# Shaping a nanobody against a Vibrio GGDEF domain

The starting design is a 119-residue nanobody that sits against strands, loops and helices of a GGDEF domain-containing protein from Vibrio rotiferianus. Nothing here was measured: all structures and outcomes are computed predictions.

Target: MRNQASSMITGIDDFKAINDTYGHSAGDAILKEFAIRVKGHTRNTDIFSRFGGEEFILLIPNTFLATANKKAQKILQSISMEPFVIDGKVINVTSSIGVAEGNFNDNFNLDALISNADKALYSAKMNGKNRVEVYKL

Starting nanobody: QVQLVESGGGLVQAGGSLRLSCAASGSKFTILEMGWYRQAPGKQRELVATINMLGSTYYADSVKGRFTISRDNAKNTVYLQMNSLKPEDTAVYYCRHDVIVGLELYEYWGQGTQVTVSS

Predicted complex (target, then binder):
């Protein structure tokens, strides 16, 4: 068994604007629904956690980058192609996702795995949002 | 296992300041996110502030500009500097950490520290 793992950090695009338009109560409901959709693409062995105000992290043991990228694309589609229905309102939401691959055996491996996914997320936001970016060495 | 200990609560007059601390102890853990929640009598526990392992912070609207979260990674300690305190800030304050131990995610909570703001 290889000790590769993949990570992704995902966030809701333009979440501040959503709150400004629909109110913080709607924003909270969107965060809950967003988390449900992401968790629906996870396995028991995956680590899924909130990672800031509107960001979530997914750590995927024993997973190569290509497989993690496919999962990230499915998550992206689940968010963008299925509208959020909050208090009878239809709200279209997109996400940006950063993906990285690493190794859990190194003392600092987890830090780099998370930091590299964050760098890829920043690139996804800068390159137009509503996209997956993969960190390459 | 990881243990969280809060300190720094107390009684303070409106307009005053308090600094809360939360020290995490244990072996071989990675803290993904550290945070403060509060619960007033008869109300649900609510998020106050968080800081993740990359240094990104989040604040509830009710405390923005008055509270500052910070960390000391060498001591595994998170701080909440609370300035311009109001009676509505009266609550039990809990620290909460999301922690990875042995490739598993754990949620740890402190026992809580009382903050009382008199008018």
């Amino acid at each position: 068994m290889r000790n590769q793992a993949s990570s992704m950090i995902t966030g809701i695009d333009d979440f501040k604007a959503i709150n400004d338009t629909y109110g913080h109560s709607a924003g909270d409901a969107i965060l809950k629904e967003f988390a449900i959709r992401v968790k629906g693409h996870t396995r028991n062995t995956d680590i899924f956690s909130r990672f800031g105000g509107e960001e979530f992290i997914l750590l995927i043991p024993n997973t190569f980058l290509a497989t993690a990228n496919k999962k990230a694309q499915k998550i992206l589609q689940s968010i963008s192609m299925e509208p959020f229905v909050i208090d009878g309102k239809v709200i279209n939401v997109t996400s940006s996702i950063g993906v990285a691959e690493g190794n859990f055996n190194d003392n600092f491996n987890l830090d780099a795995l998370i930091s590299n996914a964050d760098k890829a997320l920043y690139s996804a936001k800068m390159n137009g949002k509503n996209r997956v970016e993969v960190y390459k060495l | 296992q990881v243990q969280l200990v809060e300190s720094g609560g107390g009684l303070v007059q409106a307009g005053g300041s308090l600094r809360l601390s939360c020290a995490a102890s244990g072996s071989k853990f990675t803290i993904l996110e550290m945070g403060w929640y509060r619960q007033a009598p008869g109300k649900q526990r609510e998020l106050v502030a968080t800081i993740n392992m990359l240094g990104s912070t989040y604040y509830a609207d009710s405390v923005k500009g008055r509270f500052t979260i910070s960390r000391d990674n060498a001591k595994n300690t998170v701080y909440l500097q609370m300035n311009s305190l109001k009676p509505e800030d009266t609550a039990v304050y809990y620290c909460r950490h999301d922690v990875i131990v042995g490739l598993e995610l754990y949620e740890y909570w402190g026992q809580g520290t009382q903050v009382t703001v008199s008018s």

Numbering is sequential along each chain rather than by an antibody scheme, and every swap is in the binder.

In CDR2, N52, M53 and L54 gather around target F51, and the latter two also reach the target helix bearing I114. In CDR3, I100 and L105 cover target I47, L103 meets target F104, and D98 hydrogen-bonds to target S49. CDR1 adds T30 against target L110 and a hydrogen bond from E33 to the backbone of target G52.

## CDR2 and CDR3 around target F51 and I47

L54V+D98N+I100F+E104L is inferior by the score to the starting design, which remains the current lead. F100 reaches further, to target L59 and I114, and N98 keeps the bond to target S49. However, V54 lets go of target I114 and S115, L104 finds no stable partner, and binder E33 loses its hydrogen bond. No single swap can be blamed.

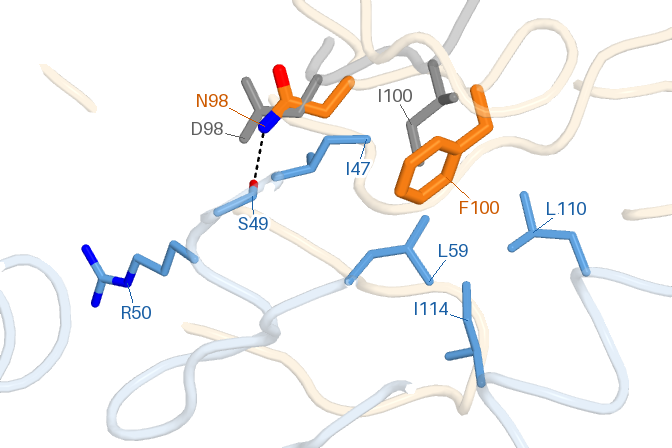
I100F and D98N near target I47, S49, L59 and L110, with old side chains gray, new ones orange and target residues blue. Dashes in these pictures mark polar contacts in a single prediction; the discussion ignores those that don't recur across predictions.

N52H is predicted to bind far more weakly than the current lead. The asparagine rests against target F51, whereas with histidine the binder cannot be placed reliably. A ring may be a poor fit beside this target loop.

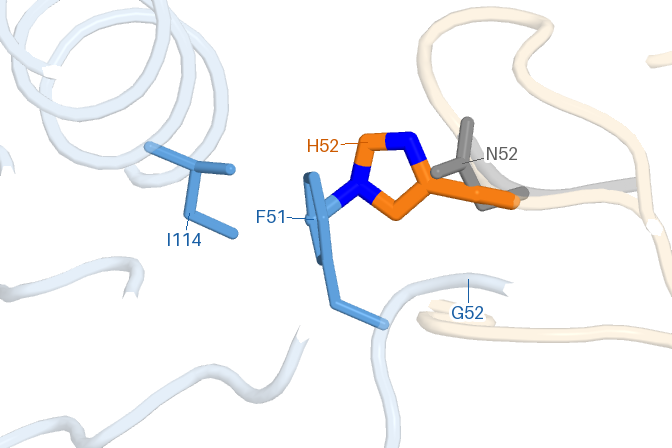
N52H beside target F51, G52 and I114.

By the score, L54T+D98H+L103F+L105V is far inferior. These swaps alter residues that touch the target helix, strand and F104 all at once, and without a dependable pose their effects cannot be separated.

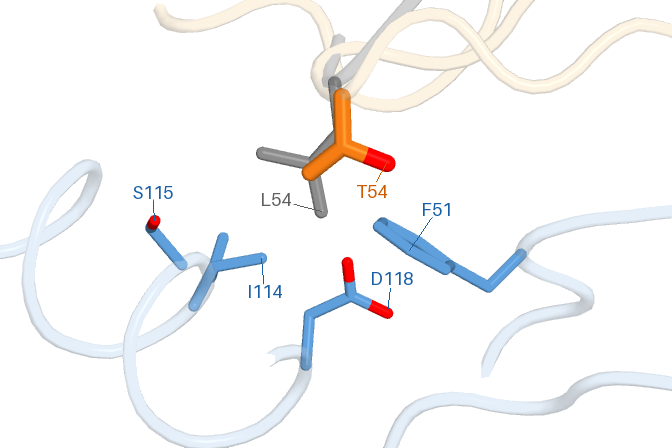
L54T with target F51, I114, S115 and D118.

L54N leaves predicted binding about level, and the lead stands. The binder shifts: N54 leaves the helix and hydrogen-bonds to target E55 and, backbone to backbone, to target F51. Binder T30 and S56 gain hydrogen bonds while E33 loses its own. New polar contacts seem to offset the lost ones.

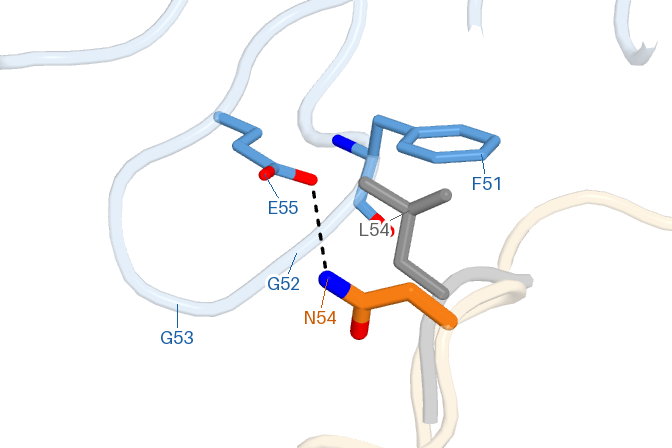
L54N near target F51, G52 and E55, with the old binder laid onto the new pose.

With N52S, the binder is expected to bind much more weakly. The asparagine's contact with target F51 gives way to an uncertain placement. Since smaller and larger replacements both fare badly, asparagine's particular length and polar groups probably matter.

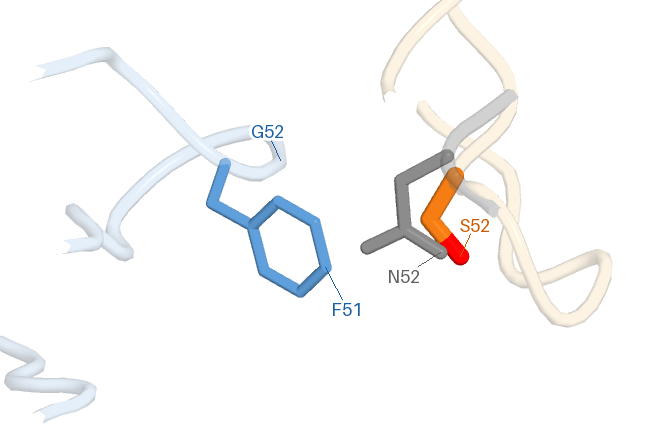
N52S near target F51 and G52, with the variant laid onto the earlier pose.

## CDR1 over the target strands

L32I ties roughly with the current lead and is not kept. The leucine only grazes target S49, F51, I57 and I114. Isoleucine settles against that F51, but binder L105 loses target S49, apparently an even exchange.

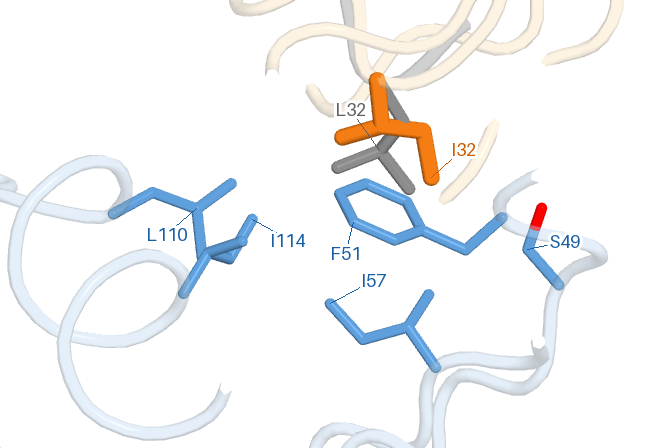
L32I among target S49, F51, I57 and I114.

L32F proves far inferior by the score. Leucine's light contacts might suggest spare room, yet phenylalanine yields no trustworthy pose. The gap is probably too small for an aromatic ring.

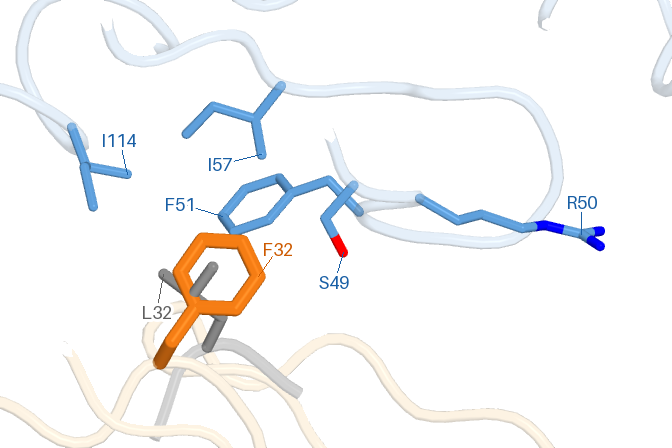
L32F among target S49, F51, I57 and I114.

L32V is predicted to bind more weakly. Valine does rest on target F51, but binder L54 loses target S115. Taken together, these variants suggest that position 32 suits an aliphatic side chain of about leucine's size.

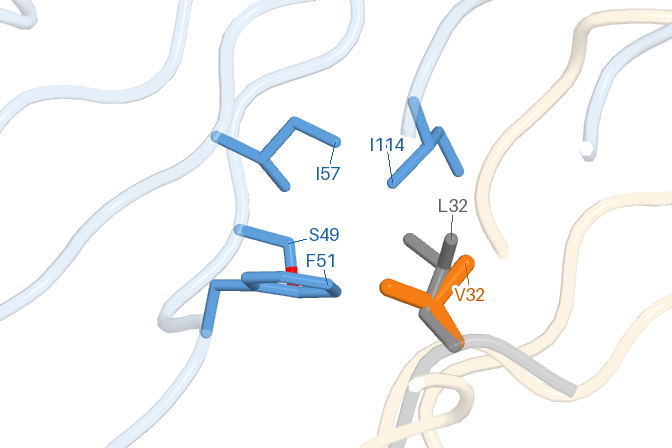
L32V facing target S49, F51, I57 and I114.

E33V is superior by the score and becomes the current lead. The hydrogen bond to the backbone of target G52 is traded for nonpolar contact with target F51. Binder L32 also settles onto target I57, although L105 loses target S49. Covering the aromatic ring is plausibly worth more than a bond that requires partly burying a charge.

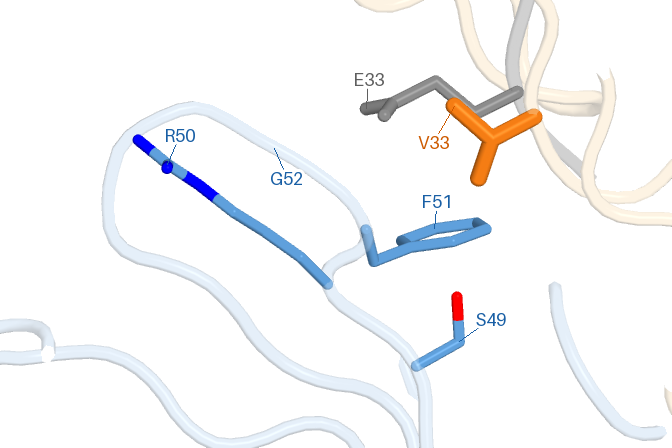
E33V beside target S49, F51 and G52.

## The nonpolar surface shared by the loops

Added to E33V, L32W+N52F+L54H+L105E is predicted to bind far more weakly. In the lead, binder L32, N52 and L54 surround target F51, with N52 bonded to its backbone, and L105 covers target I47. The variant has no reliable placement, consistent with the earlier trouble with rings at 32 and 52.

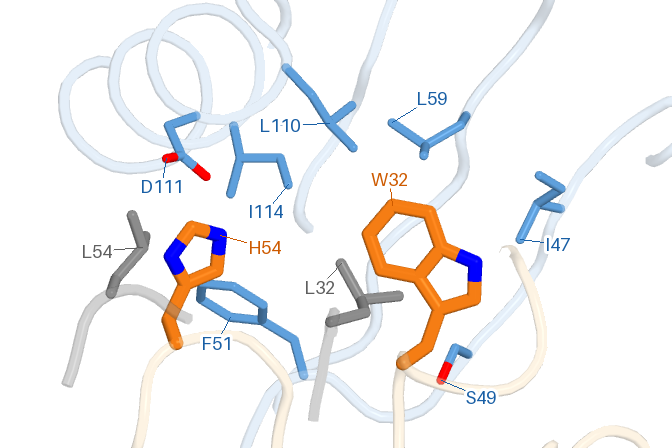
L54H and L32W near target F51, L59, L110 and I114.

L32Y+M53F+Y58E+D98H comes out far inferior by the score. Binder L32 and M53 lie against target F51 in the lead, so rings at both positions could crowd it. The variant's pose is too uncertain to confirm this.

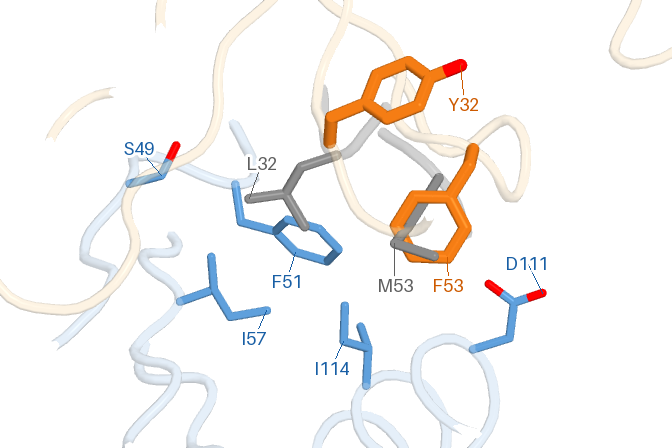
M53F and L32Y near target F51, I57 and I114, with the variant laid onto the earlier pose.

For I100E, the prediction is much weaker binding. Isoleucine covers target I47, and with glutamate no convincing pose emerges. The likely cost is placing a charge on a nonpolar patch that cannot replace its water.

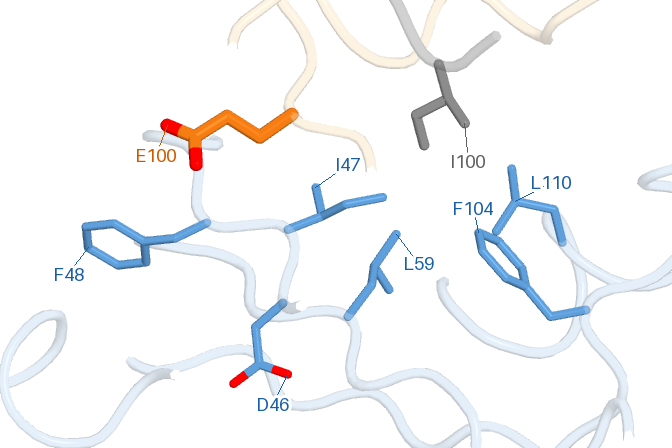
I100E near target I47, L59 and L110, with the variant laid onto the earlier pose.

L105F makes little difference to the score and is set aside. Phenylalanine keeps target I47 and adds target S49, but binder L32 lifts off target F51 and I57. A gain in one loop may be cancelled in another.

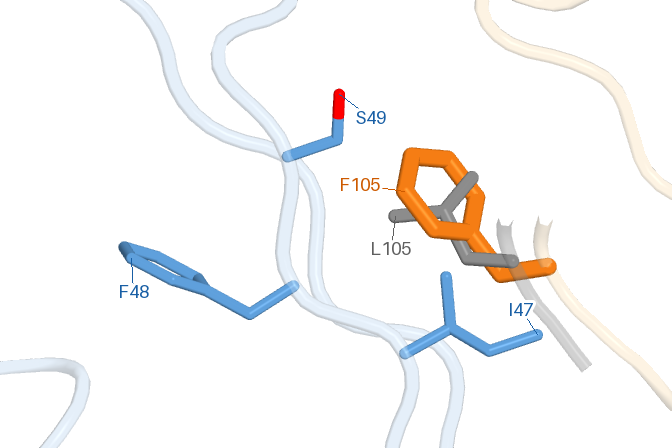
L105F alongside target I47, F48 and S49.

## The acidic rim and the patch around target F104

S56R is predicted to bind more tightly, and it joins E33V in the current lead. Serine has no lasting contact, while arginine forms salt bridges with target E55 and D118. Its length and positive charge appear well matched to this acidic pair.

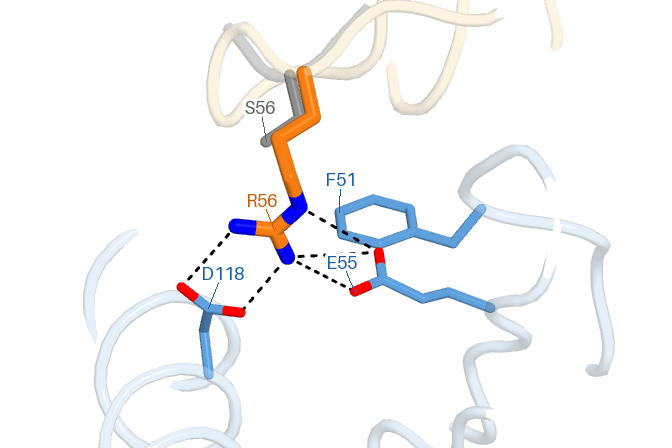
S56R with target F51, E55 and D118.

Against this lead, V33M+L54K+R56Y+L103V is far inferior by the score. It removes the salt-bridging arginine, replaces the valine on target F51 and puts a charge where leucine meets target I114. Any of these could contribute, but there is no credible pose to decide among them.

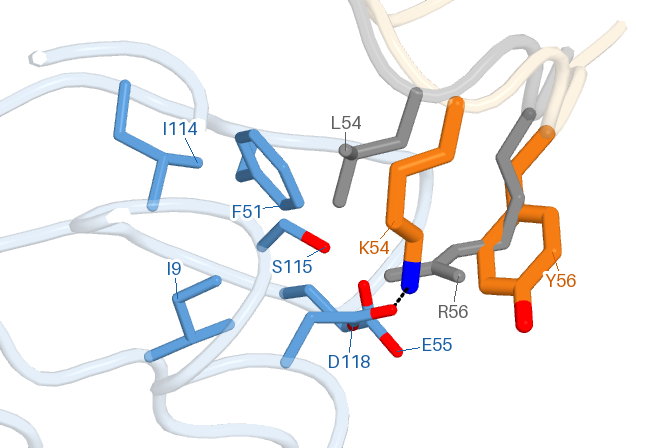
L54K and R56Y near target F51, E55, I114 and D118.

M53L+Y58E+L103W+E104P is expected to bind far more weakly. The binder shifts, and L53 only brushes target F51, D111 and I114, which methionine covers. W103 leaves target F104 to graze target K32 and A35, and P104 has no steady partner. E58 bonds to the backbone of target G53 but approaches the like charge of target E54, while binder D61 loses target H24. Repulsion or a proline-constrained CDR3 might contribute.

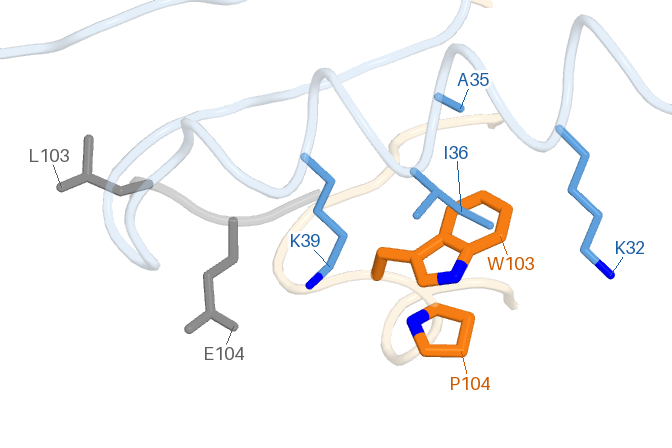
L103W and E104P near target K32 and A35, with the old binder laid onto the new pose.

L54A is inferior by the score. Alanine still touches target F51 but cannot reach target I114 or D118. Unlike asparagine, it has no polar side chain to offer in return, which may explain the difference.

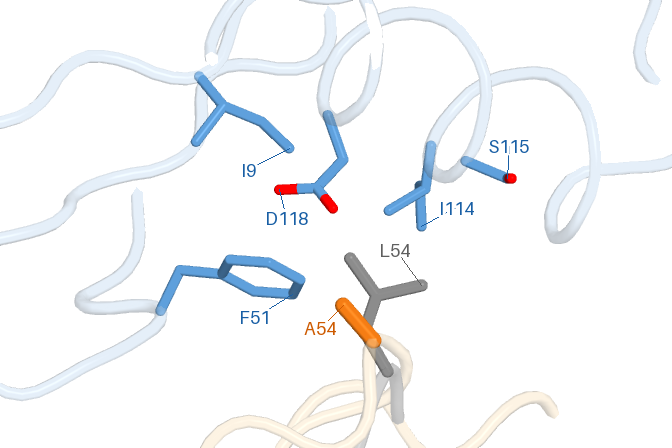
L54A beside target F51, I114, S115 and D118.

L54M+Y58D+L103W+E104Q is predicted to bind more tightly and becomes the current lead. Where L103 meets only target F104, W103 spreads across target A5, I47, L59, P61, F104 and L110. M54 keeps target F51 and D118 while exchanging I114 for S115. D58 stays on target G53, and Q104 still just skims target I47. Tryptophan is a tempting explanation, but no variant isolates it, and with different companion swaps it misses this patch.

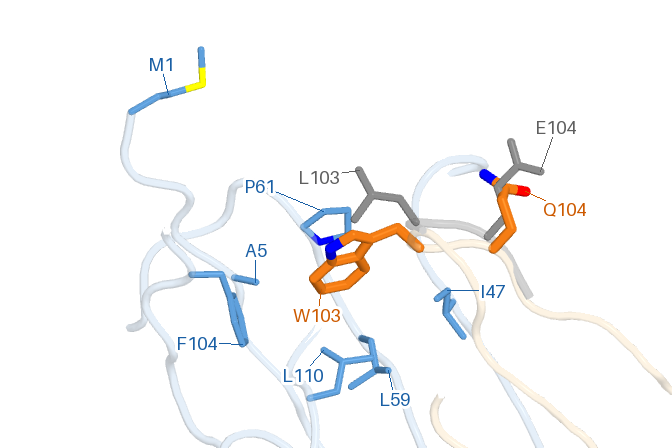
L103W and E104Q with target A5, I47, L59, P61, F104 and L110.

## The whole interface

The best design carries E33V+L54M+S56R+Y58D+L103W+E104Q. It is far superior to the start by the score, and its interface is predicted with confidence.

Final nanobody: QVQLVESGGGLVQAGGSLRLSCAASGSKFTILVMGWYRQAPGKQRELVATINMMGRTDYADSVKGRFTISRDNAKNTVYLQMNSLKPEDTAVYYCRHDVIVGWQLYEYWGQGTQVTVSS

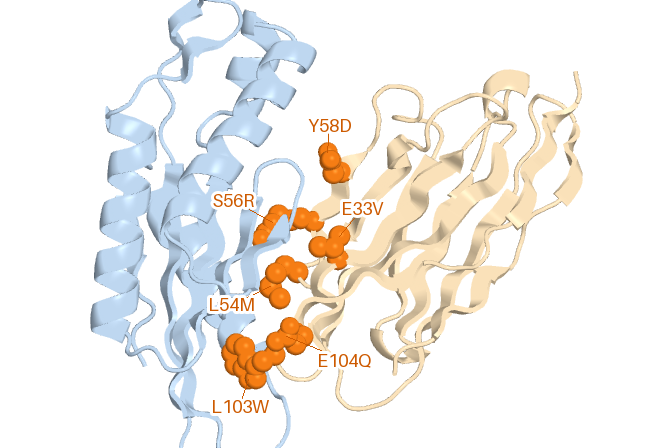
The final complex, with the target pale blue, the binder pale orange and the side chains that differ from the start as orange spheres.

The predictions favor a closely fitted enclosure of target F51: valine at binder position 33, asparagine at 52 bonding to the target backbone, and methionine at 53. Position 32 suits leucine or isoleucine. At 54, leucine or methionine spans from target F51 to the helix, while asparagine breaks even through hydrogen bonds in a shifted pose.

Around that center, they favor arginine at binder position 56 facing target E55 and D118, and nonpolar residues at 100 and 105 over target I47. Tryptophan at 103 can cover the patch around target F104, at least alongside the swaps that accompany it in the best design.

The predictions argue against aromatic rings or valine at 32, histidine or serine at 52, alanine at 54 and glutamate at 100. Swaps seen only in combinations carry less certain lessons, since the same side chain can land in different places depending on its neighbors.